The target is a Nudix hydrolase domain-containing protein from the Bacteroidota/Chlorobiota group.

Target sequence: MLSNDSIQHGYPRQTIHAAGGVVTYGQGSKQRLLIMFRRGVWDLPKGKVDPGETWAEAAIREVVEETGIAPPVICESIGLTQHQYHLDGQAIDKTTHWYWMEASLEELGQPQTEEGITELQWVSLREAHSLVGFDNLRLVLDAFGQKKWGDELITP

Starting nanobody, numbered sequentially along the chain: QVQLQESGGGLVQPGGSLRLSCAASGLTISDYDLSWYRQAPGKERELVATTGEGLPTPQYADSVKGRFTISRDNAKNTVSLQMNSLKPEDTAVYYCNLYFSYDDSAPEYWGQGTQVTVSS

In silico complex, binder last:
């Protein structure tokens, strides 16, 4: 296994930005969150920021593209998550900007099948926390549930 | 150039076992989501099992839970599928898949497939 030190020689690190969110409908105990089944794993909608977009604009666009629902409205910034990886020897820092957004309707939507998204569900926060497959998404859901709003790294 | 080479398919009786293997070259599998899919004649390709960085436990289709086990060997750069208690409905071409979950625009890689036939 290569260490970070062995990979940094001679190549600048790249930063990639993505945005997405916790899309809700309803209030209190009836509040539902939109999750999507992508490639065998329950996930939250997110994707790369396009040139010229704000993080919030990208978050809305990716929700619409991936789930087919009407554009949701930004409520709060939840925070960000970071992941570091290597692609073709290039070190990459990916920062994902997470937003709480409200949907106008509890729509069935239309999953973006060409991206491997095959099912959408509106579930409670507790259900979403149990179902999502990636640990970093549980951190996002925890921050959302605890109403930890901000533009900083999401921590336990 | 990335290549995925599947092996281990064949003909087996109901109740038997097979171990599929997928050897990767041209990349290091440790950062990828690693999956097996299958496609029976006349049916759509379906996910069988997946594992990857950031997943606490592998995920399985309901039809194979308890019978199939996905595993990876980073030192050998391979992903495997142990298939036990095989049934006629497991008959399909099985495909190895590597997906780079950290960058949705990165290429997805597929093997050529290996035939598994479960028949008495």
């Amino acid at each position: 296994m290569l260490s970070n030190d062995s990979i940094q020689h001679g190549y600048p690190r790249q930063t990639i930005h993505a945005a997405g969110g916790v899309v809700t409908y309803g209030q209190g105990s009836k509040q539902r969150l939109l999750i999507m089944f992508r490639r065998g794993v329950w996930d939250l909608p997110k994707g790369k920021v396009d040139p010229g977009e704000t993080w919030a604009e990208a978050a809305i666009r990716e929700v619409v593209e991936e789930t087919g629902i009407a554009p949701p409205v930004i409520c709060e910034s939840i925070g960000l998550t970071q992941h570091q990886y290597h692609l073709d020897g290039q070190a990459i820092d990916k920062t994902t900007h997470w937003y709480w957004m409200e949907a106008s309707l509890e729509e069935l939507g239309q999953p973006q099948t060409e991206e491997g998204i095959t099912e959408l569900q509106w579930v409670s926060l507790r259900e979403a926390h149990s179902l999502v497959g990636f640990d970093n998404l549980r951190l996002v859901l925890d921050a959302f549930g605890q109403k930890k709003w901000g533009d900083e790294l999401i921590t336990p | 150039q990335v290549q995925l080479q599947e092996s281990g398919g064949g003909l087996v009786q109901p109740g038997g076992s097979l171990r599929l293997s997928c050897a990767a070259s041209g990349l290091t599998i440790s950062d990828y989501d690693l999956s097996w899919y299958r496609q029976a004649p006349g049916k759509e390709r379906e996910l069988v099992a997946t594992t990857g960085e950031g997943l606490p436990t592998p995920q399985y289709a309901d039809s194979v839970k308890g019978r199939f086990t996905i595993s990876r060997d980073n030192a050998k750069n391979t992903v495997s599928l142990q298939m036990n208690s095989l049934k006629p409905e497991d008959t399909a071409v099985y495909y190895c898949n590597l997906y780079f979950s950290y960058d949705d625009s990165a290429p997805e890689y597929w093997g050529q497939g290996t035939q598994v036939t479960v028949s008495s």

All structures and outcomes here are computed predictions, not measurements.

With Q59H, the nanobody is predicted to bind more loosely. Its Gln59, in CDR2, only grazes Gly40 and Val41 of the target. The mutant cannot be placed reliably on the target, so the contacts offer no explanation, and the starting sequence remains the working design.

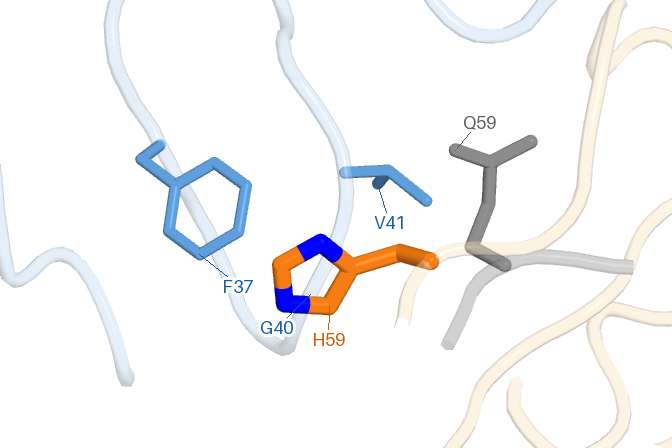
Q59H is shown with the old side chain in gray, the new one in orange, and target Phe37, Gly40 and Val41 in blue. Throughout, dashed lines are the polar contacts of just the one model drawn; the text goes by what most predictions agree on, which may be fewer bonds.

For D33M, the prediction is that binding improves greatly. Asp33 in CDR1 hardly reaches the target's Phe134, whereas methionine rests against it. A flexible, nonpolar side chain probably suits this aromatic neighbor better than a carboxylate does. An unfavorable approach between binder Asp104 and target Glu66 also disappears. This mutant becomes the working design.

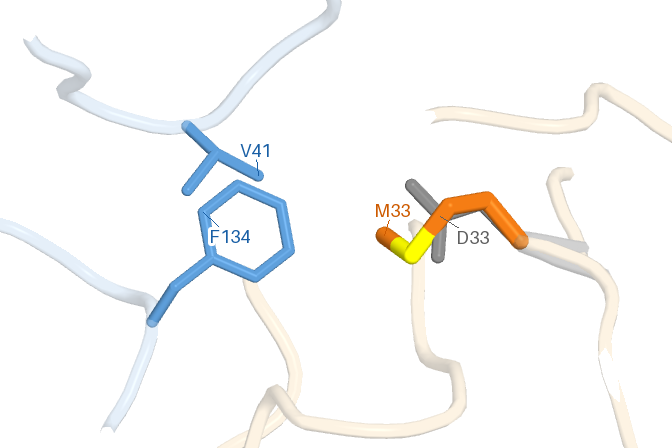
D33M is shown with target Val41 and Phe134.

The E108Q mutant is expected to bind less strongly. Glu108 in CDR3 forms a salt bridge with target Arg39, which the similarly sized but neutral glutamine only brushes. The charge therefore seems to matter, and a salt bridge gained between binder Asp104 and target Arg38 does not make up for it. Glu108 stays.

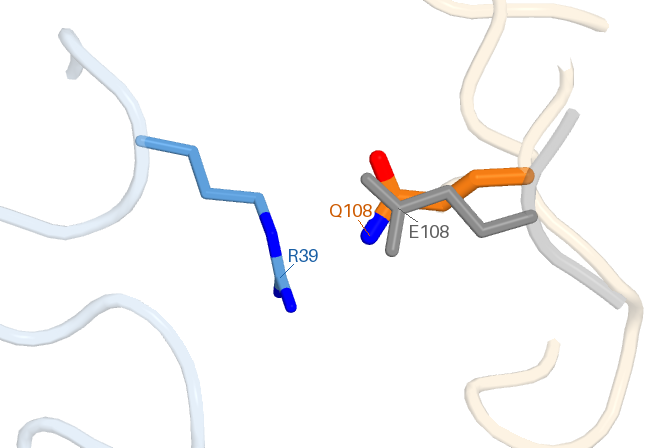
E108Q is shown with target Arg39.

F100H, placed in the working design, shifts predicted binding favorably. Both the old and new rings at this CDR3 position lie against target Tyr85, so the contacts do not explain the gain. A smaller, more polar ring may simply fit the surroundings better. His100 is carried forward with Met33.

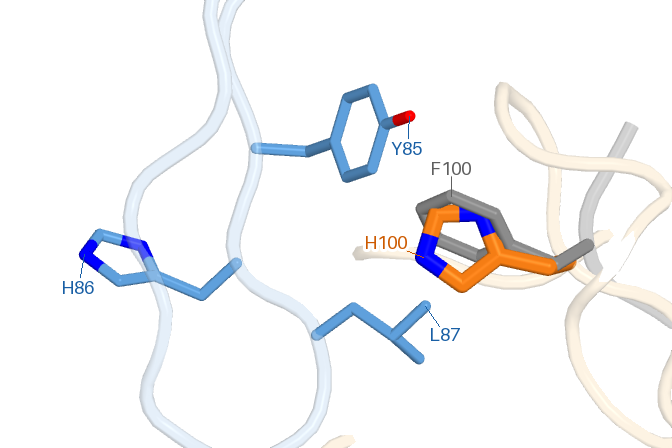
F100H is shown with target Tyr85, His86 and Leu87.

With Y99Q, modelled binding is much looser. Tyr99 in CDR3 lies against target Arg38 and Arg39 and hydrogen-bonds to Arg38. Glutamine keeps only the contact with Arg39, and the salt bridge from binder Glu108 is lost as well. The shorter amide may cover this arginine pair poorly, so Tyr99 is retained.

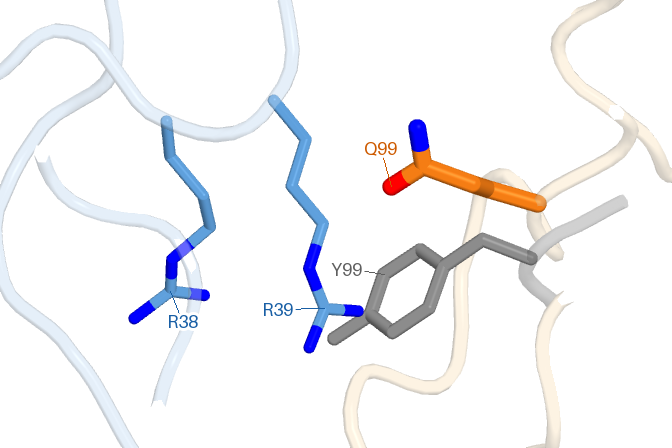
Y99Q is shown with target Arg38 and Arg39.

For P56L, predicted binding holds steady. Pro56 in CDR2 sits against target Asp135. Leucine also reaches Gly133, Phe134 and Arg138, and the change allows a backbone hydrogen bond with Gly133, although binder Tyr99 loses its hydrogen bond to target Arg38. The broader contact brings no net gain, and proline stays.

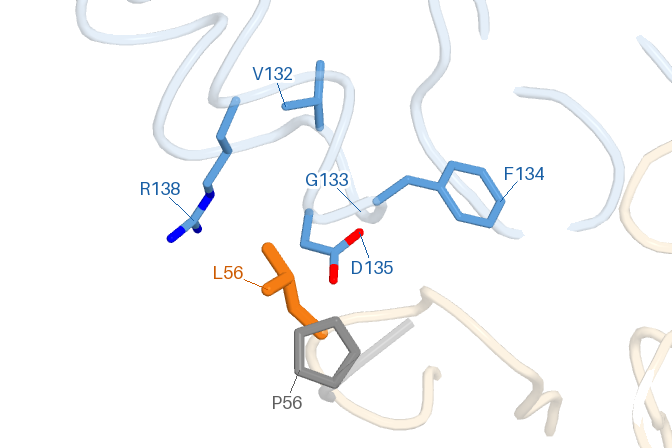
P56L is shown with target Val132, Gly133, Phe134, Asp135 and Arg138.

The T50M mutant is expected to bind far less strongly. Thr50 in CDR2 makes only glancing contact with target Arg39 and Val41. Methionine presses against Gly40 and Val41, while binder Leu55 loses touch with target Phe134. The longer side chain may disturb the neighboring hydrophobic contact, and the change is dropped.

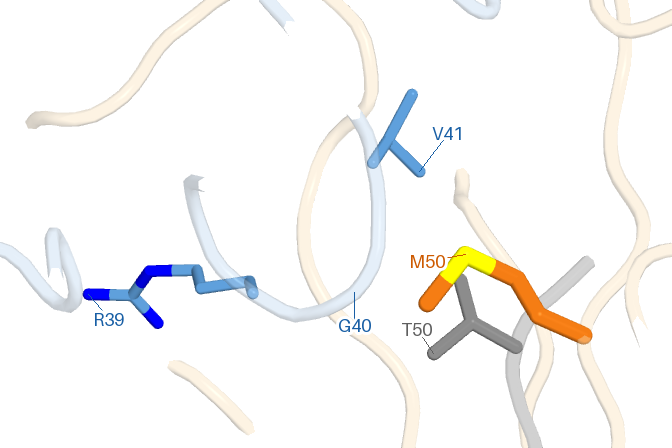
T50M is shown with target Arg39, Gly40 and Val41.

E108W shifts predicted binding sharply for the worse. Tryptophan lies against target Arg39 but cannot form the salt bridge, and the hydrogen bond from binder Tyr99 to target Arg38 also goes. As with glutamine, a neutral side chain appears to be a poor substitute for the acid, which is kept.

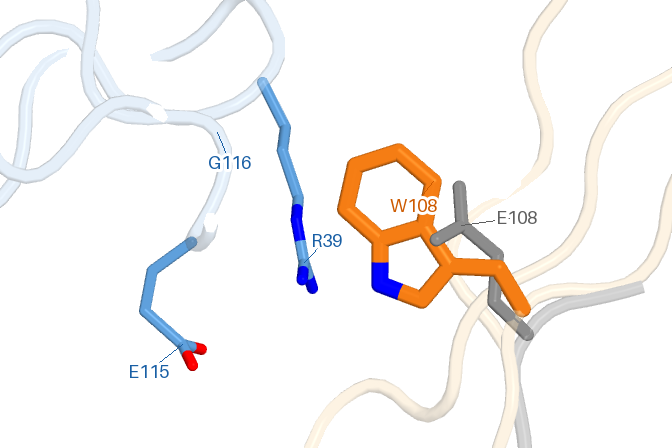
E108W is shown with target Arg39, Glu115 and Gly116.

With L55D, the nanobody is modelled to bind more loosely. Leu55 in CDR2 nestles against target Val41, Gly133 and Phe134, whereas aspartate keeps only Gly133. The pose shifts: binder Met33 and Thr50 now reach Val41, but Gly54 and Pro56 lose their hold on target Asp135. A charge probably sits badly on this nonpolar patch, and leucine remains.

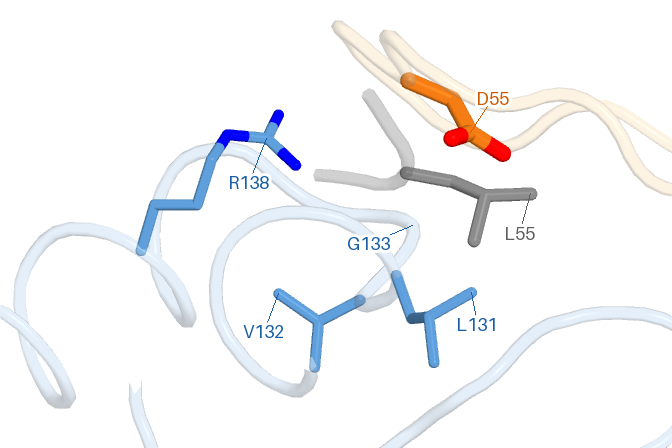
L55D is shown with target Leu131, Val132, Gly133 and Arg138, the old binder being laid onto the new pose.

For L55T, predicted binding deteriorates greatly. Threonine still meets target Gly133 and Phe134 but no longer reaches Val41. It is probably too short and polar to fill leucine's place, though the contacts do not show why the penalty is larger than for aspartate. The working design is unchanged.

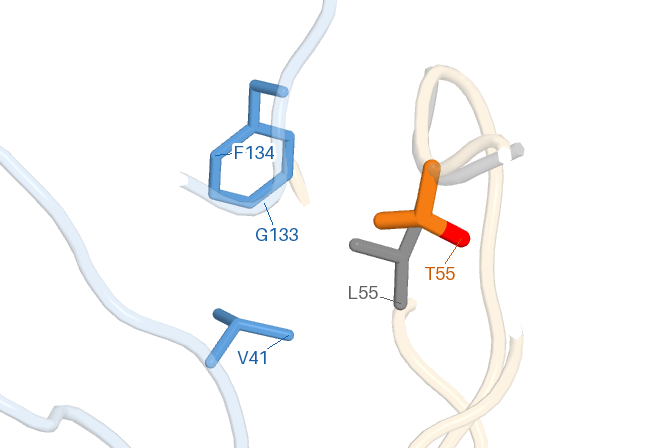
L55T is shown with target Val41, Gly133 and Phe134.

The S105W mutant is expected to bind less strongly. Ser105 in CDR3 hydrogen-bonds to target Lys48, while tryptophan merely leans on that residue. The lysine seems better served by a small polar partner than by a bulky ring, even though binder Asp104 is no longer close to the like charge of target Glu115. Serine stays.

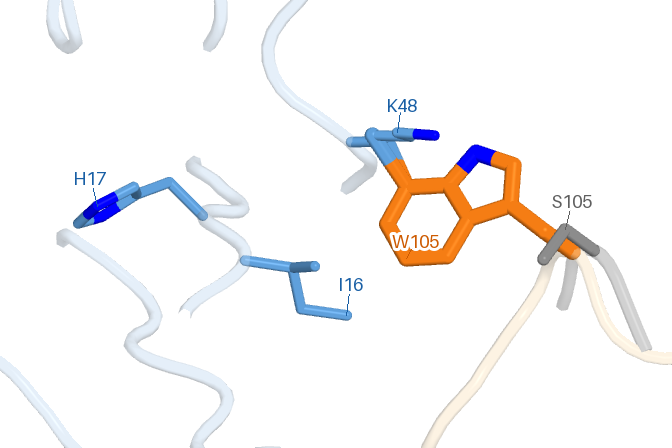
S105W is shown with target Ile16, His17 and Lys48.

H100R, placed in the working design, shifts predicted binding unfavorably. Arginine keeps the contact with target Tyr85 and adds a hydrogen bond to the backbone of His86, but binder Tyr99 loses its bond to target Arg38. A compact ring may suit this position better than a long, charged chain, and His100 is retained.

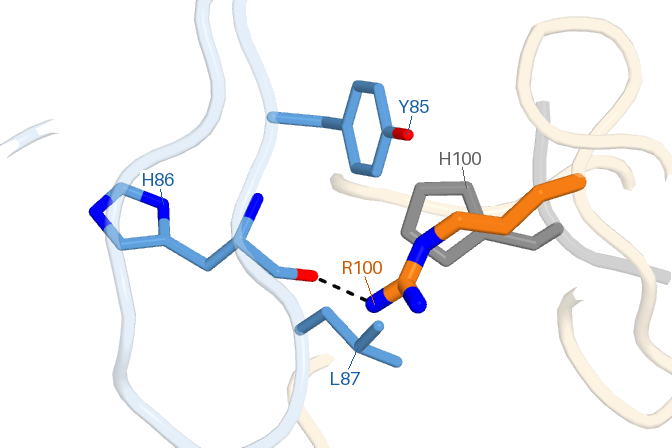
H100R is shown with target Tyr85, His86 and Leu87.

With L55F, modelled binding is looser. Phenylalanine meets the same target residues as leucine, Val41, Gly133 and Phe134, and the binder's framework residue Leu47 gains contact with target Gly40. These contacts do not account for the loss. Shape may matter here as well as hydrophobicity, and Leu55 stays.

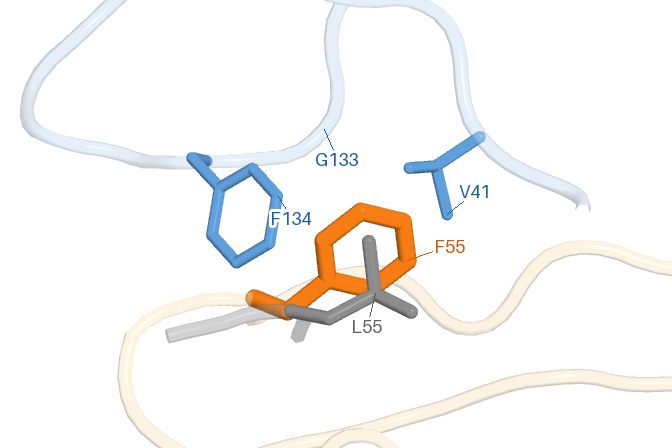
L55F is shown with target Val41, Gly133 and Phe134.

For Y99R, predicted binding is about unchanged. Arginine lies against target Arg39 despite their like charges, and both the bond to Arg38 and the salt bridge from binder Glu108 disappear. Y99Q loses those same interactions and fares much worse, so their loss alone cannot explain its result. The contacts leave the difference unresolved, and tyrosine is kept.

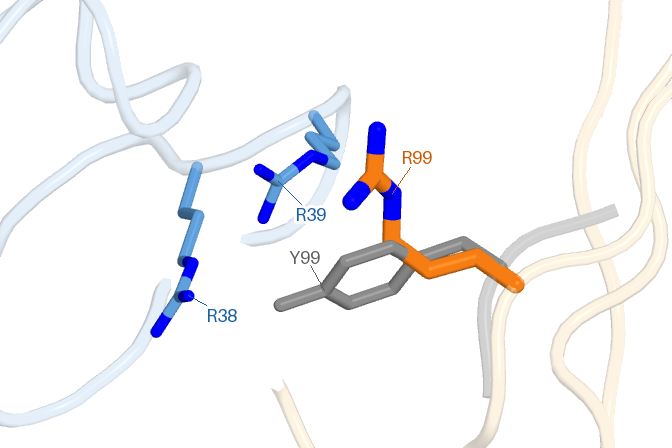
Y99R is shown with target Arg38 and Arg39.

The P56V mutant is expected to bind about as strongly as the working design. Valine keeps proline's contact with target Asp135, adds Phe134 and Arg138, and forms a backbone hydrogen bond with Gly133. Together with P56L, this suggests that the position tolerates several aliphatic side chains without rewarding extra contact. Pro56 remains.

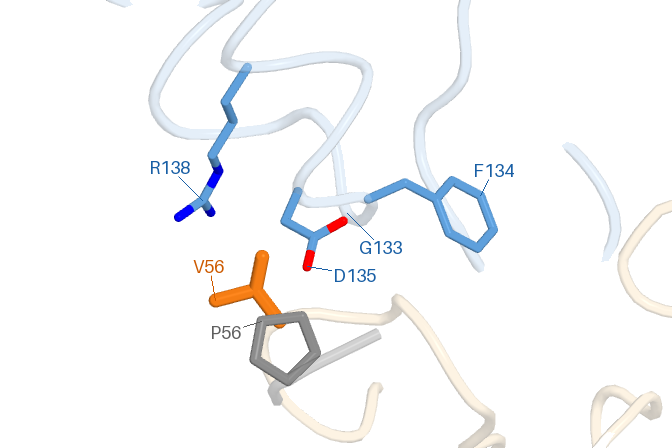
P56V is shown with target Gly133, Phe134, Asp135 and Arg138.

M33Y shifts predicted binding strongly for the worse. Tyrosine keeps methionine's contact with target Phe134 and adds Val41. Nearby, binder Thr50 gains a hydrogen bond to the backbone of target Arg39, but binder Pro56 trades target Asp135 for Gly133. The large, rigid ring may force a poorer fit on CDR2, and Met33 is retained.

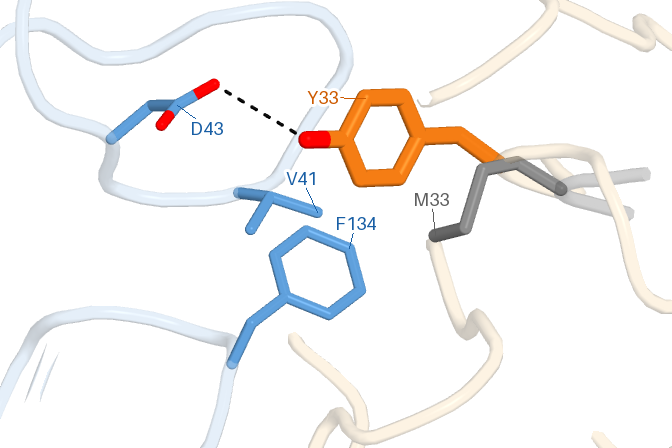
M33Y is shown with target Val41, Asp43 and Phe134.

With L55N, modelled binding is far looser. Asparagine leaves the target's Val41, Gly133 and Phe134 patch and only skims Asp135 and Arg138. In the shifted pose, binder Gly54 and Pro56 lose their contacts with Asp135, while binder Glu53 comes unfavorably close to that acid. A polar amide apparently cannot anchor the loop as leucine does, and the change is dropped.

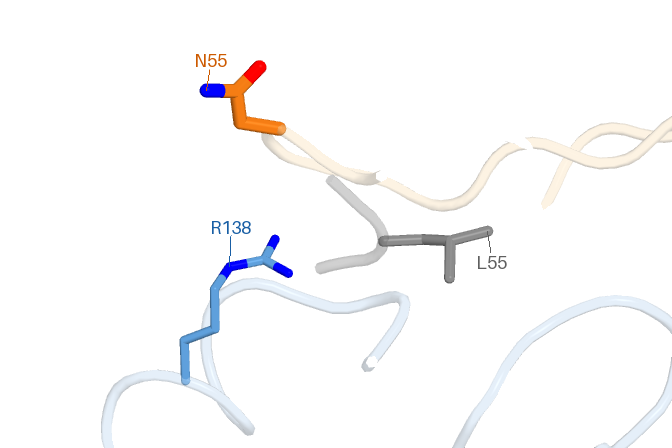
L55N is shown with target Arg138, the old binder being laid onto the new pose.

The best design overall is D33M/F100H, which has a confidently modelled interface and is predicted to bind far better than the starting nanobody.

Final sequence: QVQLQESGGGLVQPGGSLRLSCAASGLTISDYMLSWYRQAPGKERELVATTGEGLPTPQYADSVKGRFTISRDNAKNTVSLQMNSLKPEDTAVYYCNLYHSYDDSAPEYWGQGTQVTVSS

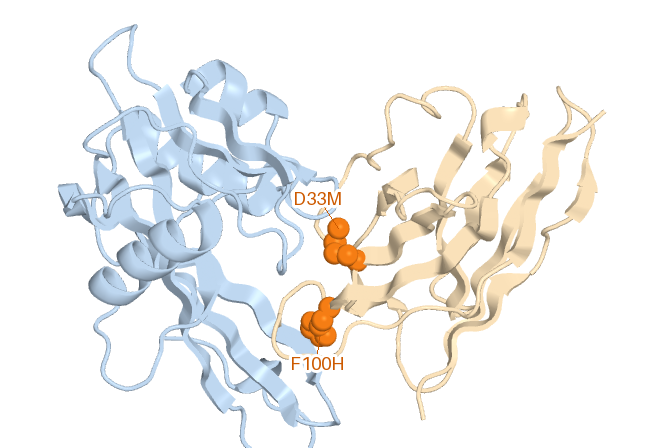
The whole final complex is shown with the target in pale blue, the binder in pale orange, and the changed side chains, Met33 and His100, as orange spheres.

Against the target's Val41, Gly133 and Phe134 patch, the predictions favor medium-sized, nonpolar, nonaromatic side chains: methionine at binder position 33 and leucine at 55. Aspartate and aromatic rings fare worse at both, as do threonine and asparagine at 55. Nearby, position 50 does better with threonine than with the longer methionine, while position 56 accepts proline, leucine or valine.

On the target's basic residues, the predictions favor an acid at binder position 108 to pair with Arg39 and a small hydrogen-bonding side chain at 105 for Lys48. Position 99 takes tyrosine or arginine but not glutamine, and beside target Tyr85, position 100 does best with histidine. Binder Gly54, Tyr102, Asp103 and Ala106 also carry the modelled interface, meeting target Asp135, His83, Tyr85, Lys94, Lys48 and Leu87 between them, but their preferences are untested. Above all, the predictions argue against giving up a well-matched contact for bulk, since touching more of this target does not by itself improve a design.